Researcher: How can a small helical binder grip a surface where greasy side chains sit among lysines and glutamines? The target is bacterial large ribosomal subunit protein bL9.

Target sequence: MKVILKEDVKNLGKMGDIMNVAEGYARNFLLPKKLAVEALTENIKALEHQKKIIQEKAKKVKKTSQDLADRVSSLTLAIKAKAGEEDKLFGSITSMDIAAALKNEGIDIDKKKISLEEPIKRLGSYAVTVKIHSDITAQLNITVVAE

Starting binder: SGRRRRRRRRRRREEEEEEEEEEARIMMMNQMLQAILEKAIQMIEGGASEETVLEFAHLRFILALKILAAMQ

The predicted pose of the binder on its target:
């Protein structure tokens, strides 16, 4: 018999645990003493259904995130900046600037997901890591060119 | 016979009250599960891992049972 504990029960479990117990133990001890209630099939089905919805949504988001990671990795992002002597920029390129350039390419990524240890201060080619999802990253190729 | 009919009506009324209380608990549980699901989906869309989200949902399910147990 499946039961839901209403209180902590020594040597059995904690309040809120769902478990199988012997029918005699439930019928003669747990239920009469109001230490547990019988687990309703509808509530167990609802929990299992909720878990399936969560898992299906997680799979869908992971697939979409992988497609986005592939798209970001195949992109070479050109950013124009004014530069002076020795290719030194008059300013710098930050994660905010990279996120804005990505948005112009139709890719909406939070600047906090762009790993840039320090602002880019020179013309050239750079590779930065973009965290797309918990376990999915992409390398974004950036080319900073003179205006 | 009249006393027996009053006892049967009182017992039937008590059974109906118990059924209404059980239905309210089921409805409350379903509302709590729906809220957990909505938050879980927001977490997934915000980048949380499947493992983290499932742990959250499981913990909140346990808390919902504790709340319902406290209502009895």
């Amino acid at each position: 018999m499946k039961v839901i504990l209403k209180e902590d029960v020594k040597n059995l479990g904690k309040m809120g645990d769902i478990m199988n117990v012997a029918e005699g133990y439930a019928r003669n001890f747990l239920l009469p003493k109001k230490l547990a209630v019988e687990a309703l099939t509808e509530n167990i089905k609802a929990l299992e259904h909720q878990k399936k919805i969560i898992q299906e949504k997680a799979k869908k988001v992971k697939k979409t995130s992988q497609d986005l990671a592939d798209r970001v990795s195949s992109l070479t992002l050109a950013i124009k900046a004014k530069a002076g002597e020795e290719d030194k920029l008059f300013g710098s390129i930050t994660s905010m600037d990279i996120a804005a350039a990505l948005k112009n390419e139709g890719i909406d990524i939070d600047k906090k997901k762009i790993s840039l240890e320090e602002p880019i201060k020179r013309l050239g080619s750079y590779a930065v890591t973009v965290k797309i999802h918990s376990d999915i990253t992409a390398q974004l190729n950036i080319t900073v060119v003179a205006e | 016979s009249g006393r027996r009919r009053r006892r049967r009506r009182r017992r039937r009324r008590e059974e109906e009250e118990e059924e209404e209380e059980e239905e309210a608990r089921i409805m409350m549980m379903n509302q709590m599960l729906q809220a957990i699901l909505e938050k879980a989906i927001q977490m997934i869309e915000g980048g949380a891992s499947e493992e983290t989200v499932l742990e959250f949902a499981h913990l909140r399910f346990i808390l919902a049972l504790k709340i319902l147990a406290a209502m009895q």

What does E45A+L54V do to the binder?

Modeller: It is predicted to weaken binding greatly, though every structure and outcome here is computed, with nothing measured. Binder Glu45 forms a salt bridge with target Lys57, and binder Leu54 rests against target Ile54 and Gln55. With both shortened, no reliable pose emerges, and either change could be responsible.

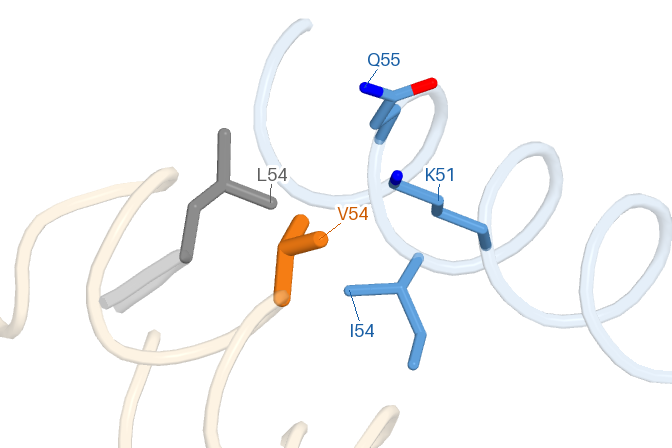
L54V near target Lys51, Ile54 and Gln55, with the old side chain gray, the new one orange and target residues blue. Only one of the repeated predictions is pictured each time, with dashes for its possible hydrogen bonds; only those that persist from model to model count as bonds in the text.

Researcher: What about E50F?

Modeller: The modelled interface deteriorates. Binder Glu50, on the second helix, lies against target Ala58, and with phenylalanine the placement becomes uncertain. A bulky, uncharged ring may suit this spot poorly.

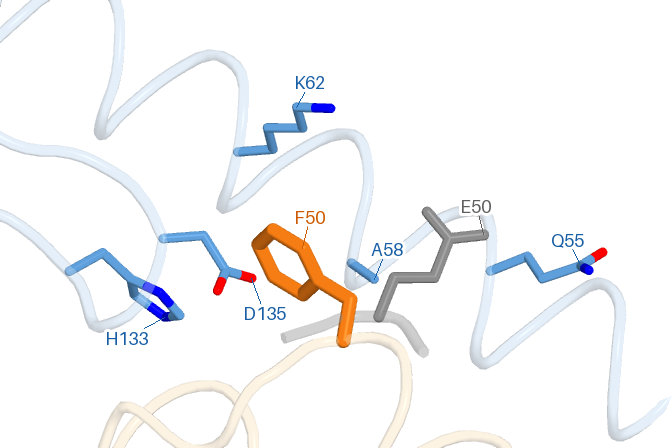
E50F near target Gln55, Ala58 and Lys62.

Researcher: And E45K+E50N?

Modeller: This mutant is predicted to bind far more weakly, without a dependable pose. Both acids disappear, and a positive charge replaces the partner of target Lys57. Repulsion is plausible, but the two changes cannot be separated.

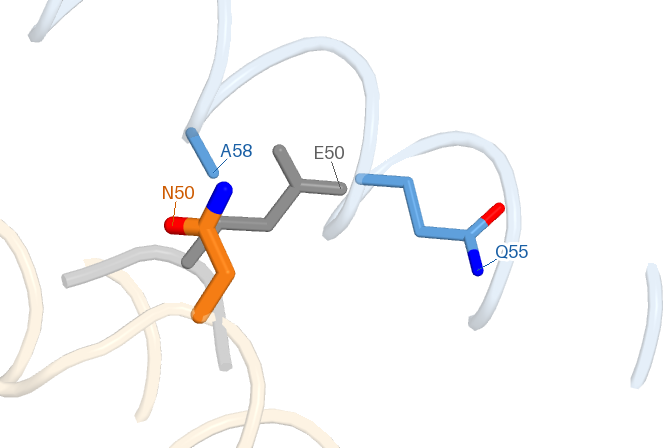
E50N near target Gln55 and Ala58.

Researcher: What happens with I26R+A57W?

Modeller: The modelled interface improves, and this becomes the working design. Binder Ala57 only grazes target Ile54, whereas tryptophan spreads across target Leu47, Gln50, Lys51 and Ile54 and hydrogen-bonds to Gln50. A broad ring with a polar NH plausibly suits that mixed surface. Binder position 26 makes no lasting contact either way, although its contribution is not tested separately.

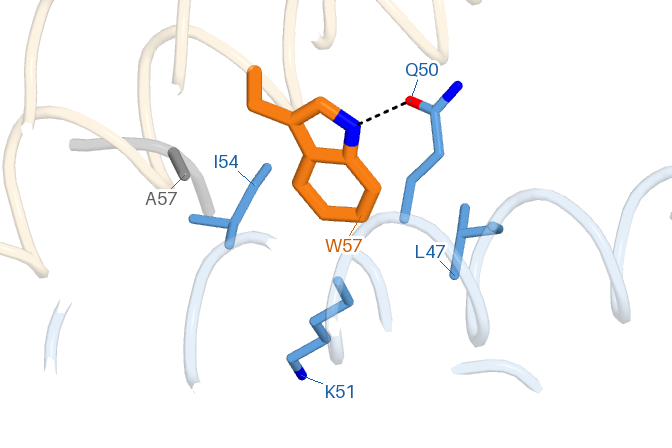
A57W with target Leu47, Gln50, Lys51 and Ile54.

Researcher: From there, how does L33H+F61Y+L65M fare?

Modeller: It is expected to hurt. Binder His33 keeps the backbone hydrogen bond to target Gln50, and binder Met65 still touches target Asn43. Binder Tyr61 gains a hydrogen bond to the backbone of target Leu47 but loses phenylalanine's contact with target Ala46. Burying extra polar groups may cost more than that bond repays.

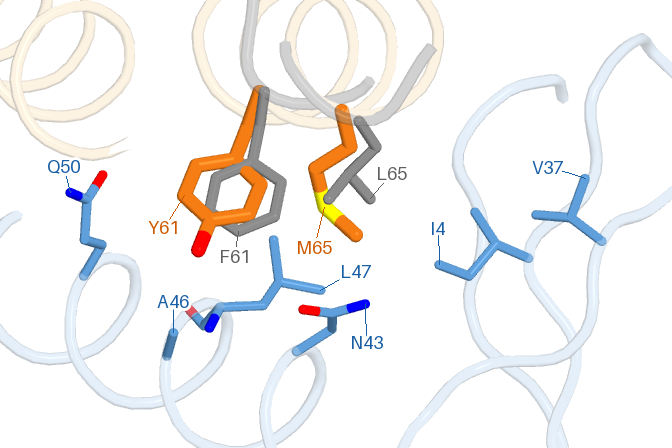
F61Y+L65M near target Asn43, Ala46, Leu47 and Gln50.

Researcher: What about L54K+I62V?

Modeller: The modelled interaction gets much weaker, with no trustworthy pose. Binder Leu54 and Ile62 normally cover target Ile54 and Ile4, respectively. Charging one side chain and trimming the other could disturb both greasy contacts.

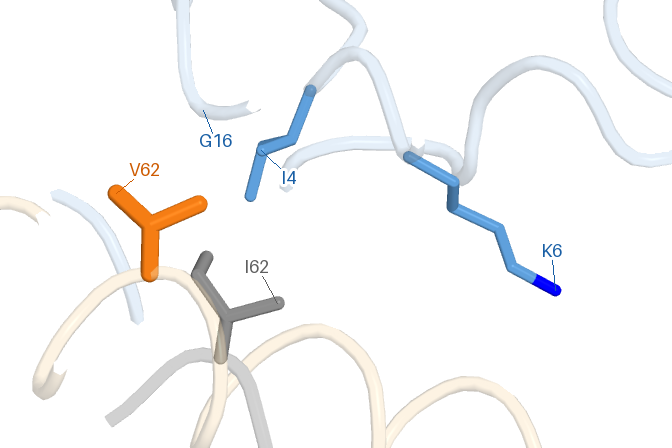
I62V near target Ile4, Lys6 and Gly16.

Researcher: And L33P+I44M+A48T?

Modeller: Predicted binding weakens sharply, and the pose becomes unreliable. Proline may distort the binder's first helix where it hydrogen-bonds to target Gln50. Methionine also replaces binder Ile44, which spans target Ile54, Lys57, Ala58 and Val61. Binder Ala48, in the loop, has only marginal contacts to lose.

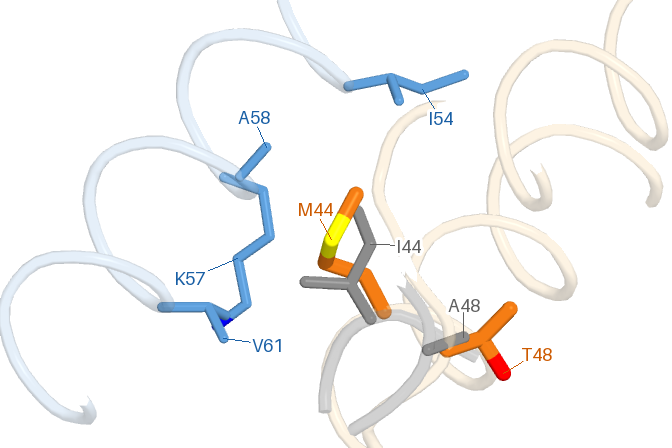
I44M+A48T, with target Ile54, Lys57, Ala58 and Val61.

Researcher: How does A40I+E45F+E50L turn out?

Modeller: The modelled interface deteriorates severely, leaving no convincing placement. Binder Ala40 sits against target Ile54, where isoleucine could crowd it. Both acids also become hydrophobic, removing the salt bridge to target Lys57.

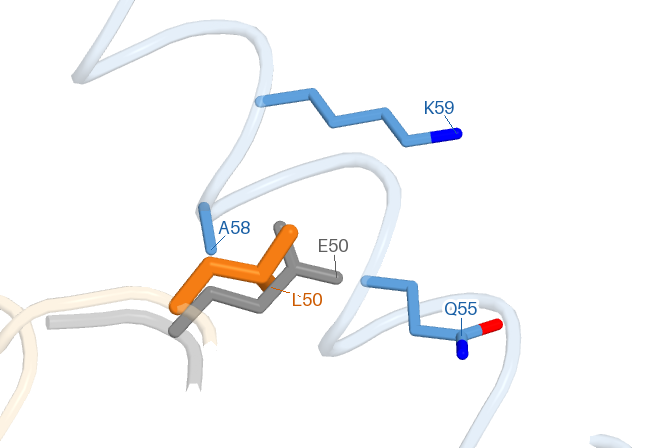
E50L near target Gln55, Ala58 and Lys59.

Researcher: What of S49R+E50D+V53W?

Modeller: That is expected to hurt badly. Binder Ser49 and Val53 only brush target Ser134 and Ile54, respectively, and both grow much larger, while the acid against target Ala58 shortens. Crowding is possible, but the pose is too uncertain to tell.

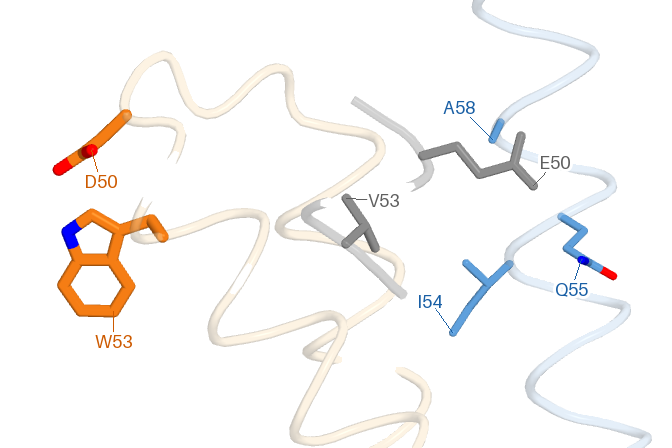
V53W+E50D laid onto the earlier design's pose, near target Ile54, Gln55 and Ala58.

Researcher: And M29L+L37M+A48T?

Modeller: This mutant is predicted to bind more weakly. Binder Met37 covers target Gln50, Ile53 and Ile54 as leucine does, and binder Leu29 still just grazes target Asn43. Binder Thr48 loses alanine's faint contacts, and binder Phe61 slips off target Ala46. These small shifts offer no clear explanation.

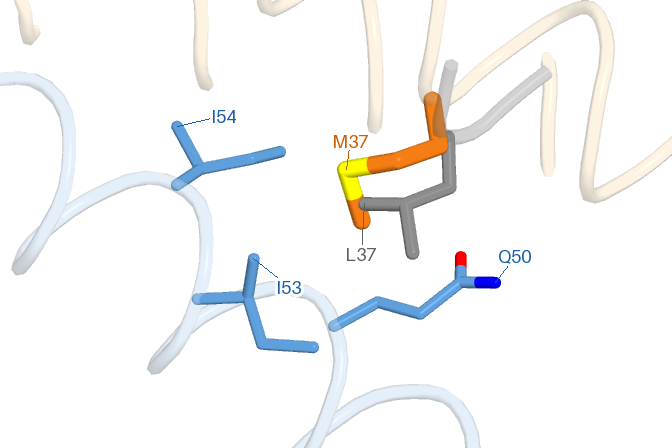
L37M with target Gln50, Ile53 and Ile54.

Researcher: What does L54I+L59P do?

Modeller: Predicted binding is about the same, so the working design stands. The binder's new isoleucine still meets target Ile54. Binder Pro59 gives up leucine's contact with target Met15, while binder Glu50 gains a hydrogen bond to target Gln55, perhaps compensating.

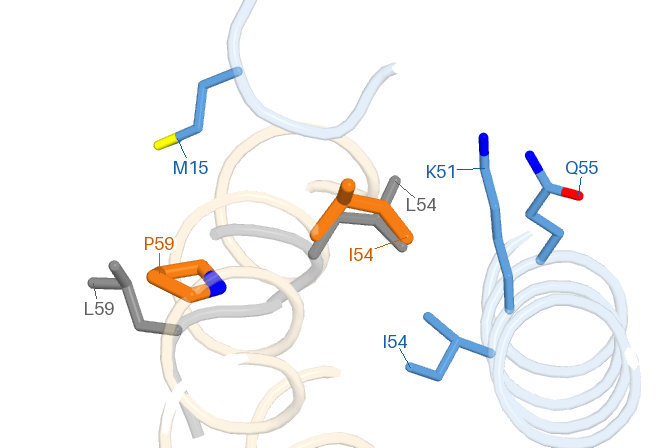
L54I+L59P near target Met15, Ile54 and Gln55.

Researcher: How about E45K+S49H+F61L?

Modeller: The modelled interaction gets weaker. Binder Lys45 puts a like charge beside target Lys57, replacing the salt bridge. Binder Leu61 keeps target Leu47 but loses Ala46 and Gln50, and binder Leu65 and Lys66 lose contacts too. Binder His49 reaches target Asp135, apparently too little to offset this.

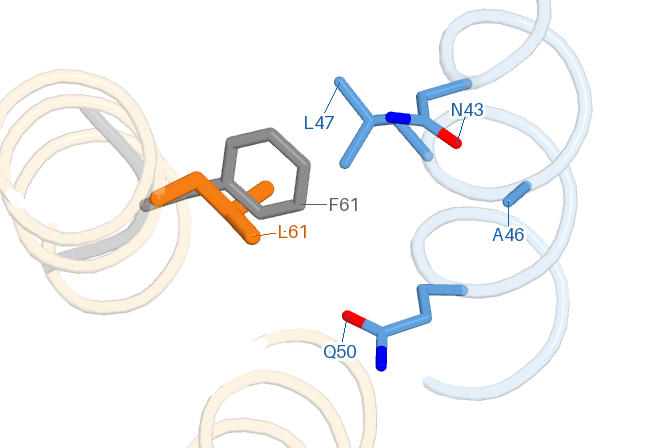
F61L near target Ala46, Leu47 and Gln50.

Researcher: And A40V alone?

Modeller: It is predicted to weaken binding drastically, with no settled pose. Binder Ala40 probably has little spare room against target Ile54, and valine is also less favorable in a helix. Either reason fits the earlier isoleucine mutant too.

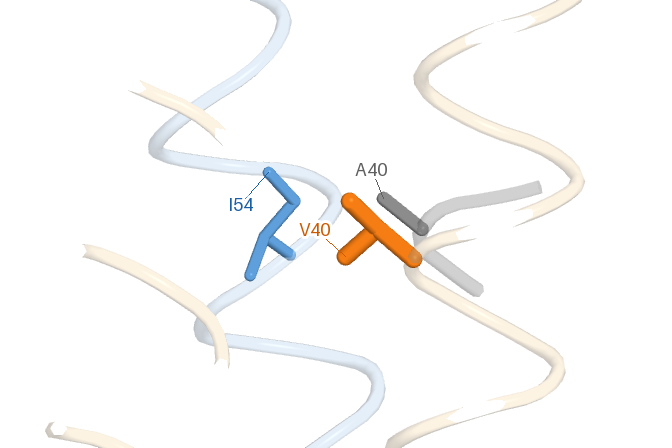
A40V beside target Ile54.

Researcher: What happens with I44E+H58S?

Modeller: The modelled interface deteriorates greatly. Binder Glu44 hydrogen-bonds to the backbone of target Ala58 but loses target Val61 and brings charge onto a largely greasy patch. Binder Ser58 loses histidine's contacts with target Met15 and Gly16, including a hydrogen bond, although binder Ile62 picks up Met15.

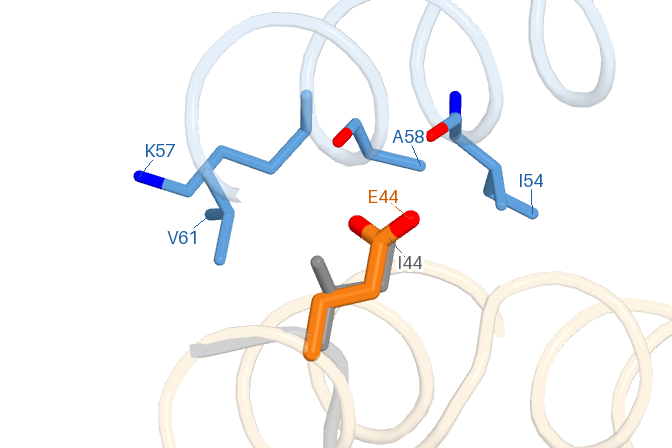
I44E with target Ile54, Lys57, Ala58 and Val61.

Researcher: What about H58L+F61M+L65F?

Modeller: This mutant is predicted to bind more tightly and becomes the working design. Binder Leu58 covers target Met15 and Gly16 without histidine's hydrogen bond. Binder Met61 keeps target Leu47 and Gln50 but loses Ala46, while binder Phe65 adds Leu47 to its contact with target Asn43. Better hydrophobic fit may outweigh the lost contacts, which include those to target Ile4 and Lys6, but no single change can take the credit.

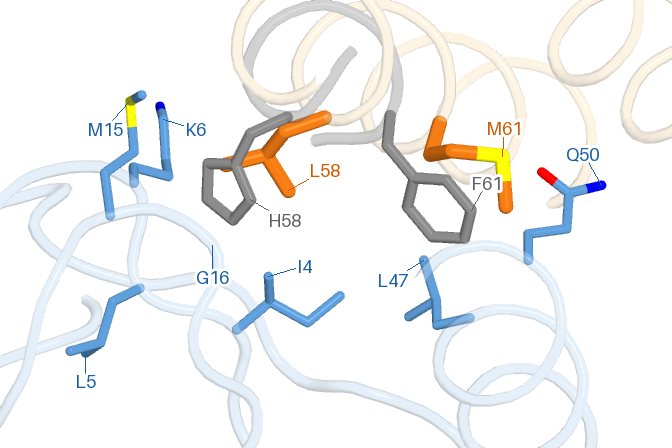
H58L+F61M near target Met15, Gly16, Leu47 and Gln50.

Researcher: From that design, what does L37Y+L58V do?

Modeller: The modelled interaction barely changes, and neither change is kept. Binder Tyr37 loses target Ile53, binder Val58 loses target Met15, and several contacts with target Gln50 disappear. New contacts with target Gln55 and His133 may balance this.

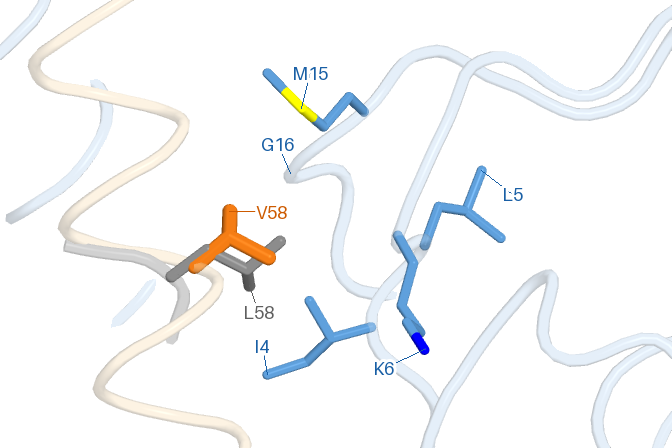
L58V near target Met15 and Gly16.

Researcher: And L33F?

Modeller: It is expected to make little difference, so leucine stays. Binder Phe33 adds contact with target Ala46 and keeps the backbone hydrogen bond to target Gln50, but the extra contact brings no evident gain.

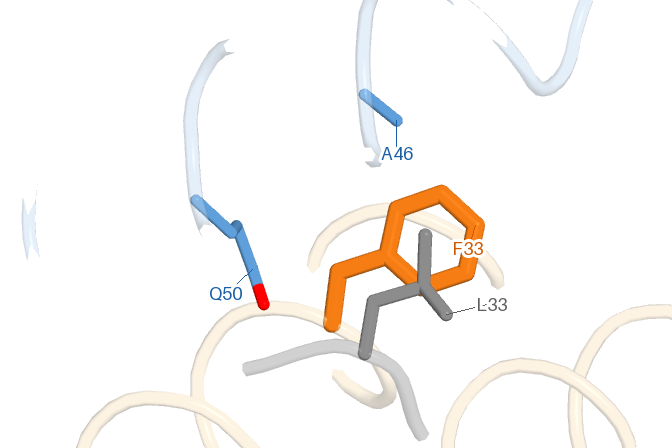
L33F with target Ala46 and Gln50.

Researcher: What about K66E?

Modeller: The modelled interaction gets stronger, making this the working design. Binder Lys66 has no persistent contact, whereas glutamate forms a salt bridge with target Lys6 and lies against target Val37. Opposite charges likely help seat this end of the helix: binder Ile62 and Phe65 now reach target Ile4, and binder Met61 reaches target Ala46.

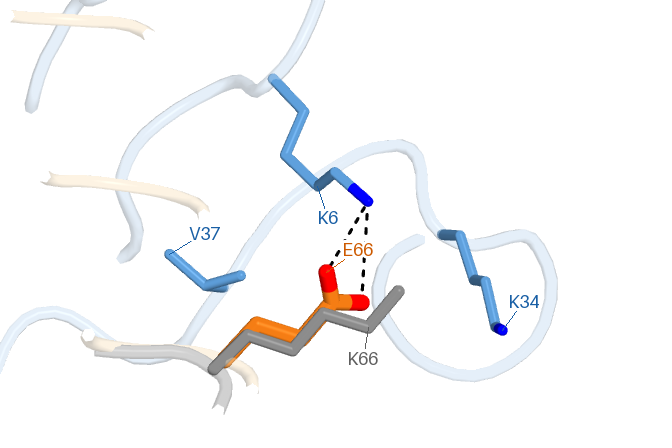
K66E near target Lys6, Lys34 and Val37, with the old binder laid onto the new pose.

Researcher: How does I44D fare?

Modeller: It is expected to hurt. Binder Asp44 keeps target Ala58 and Val61 but loses Ile54 and Lys57, despite new backbone hydrogen bonds from the binder to target His133 and Ser134. A short, charged side chain probably covers this patch poorly.

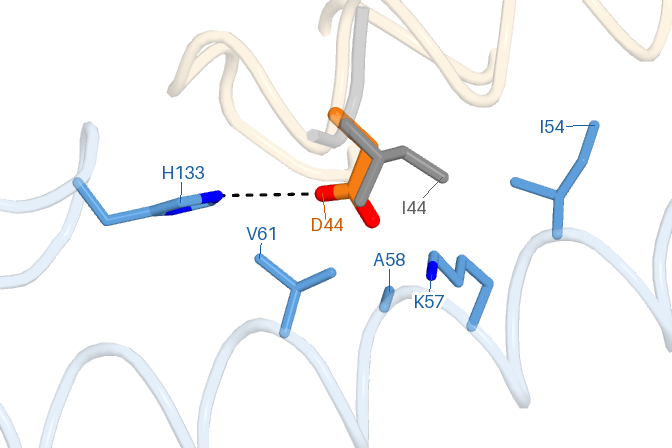
I44D near target Ile54, Lys57, Ala58, Val61 and His133.

Researcher: Which design is best overall?

Modeller: The one carrying I26R+A57W+H58L+F61M+L65F+K66E. It has a confidently modelled interface and is predicted to bind far more tightly than the start.

Final binder: SGRRRRRRRRRRREEEEEEEEEEARRMMMNQMLQAILEKAIQMIEGGASEETVLEFWLLRMILAFEILAAMQ

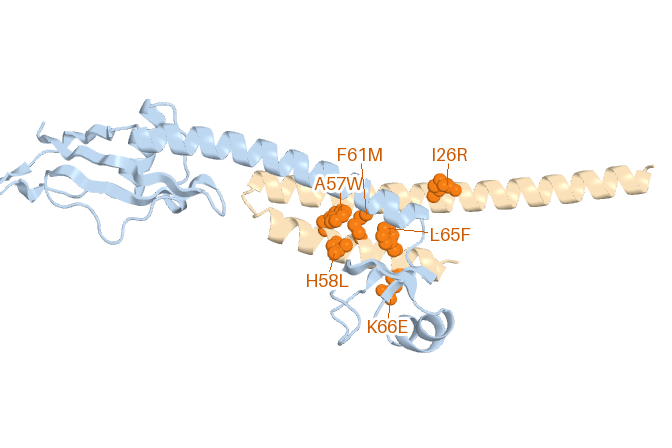
The final complex, with the target pale blue, the binder pale orange and side chains that differ from the start as orange spheres.

Researcher: What does this target want from a binder?

Modeller: The predictions favor hydrophobic coverage flanked by acids. Around target Ile54, they favor binder Leu37, a small Ala40, Ile44 and leucine or isoleucine at 54. Binder Trp57 extends that coverage to target Leu47 and Gln50. Binder Leu58, Met61 and Phe65, favored as a group, join Ile62 to cover the surface from target Gly16 and Ile4 to Leu47.

Binder Glu66 pairs with target Lys6, and binder Glu45 with target Lys57, though Glu45 is only ever changed alongside other residues. Glutamate is also preferred at binder position 50, by target Gln55. The predictions argue against branching at binder position 40, an acid at 44, a ring at 50 and positive charge facing those target lysines.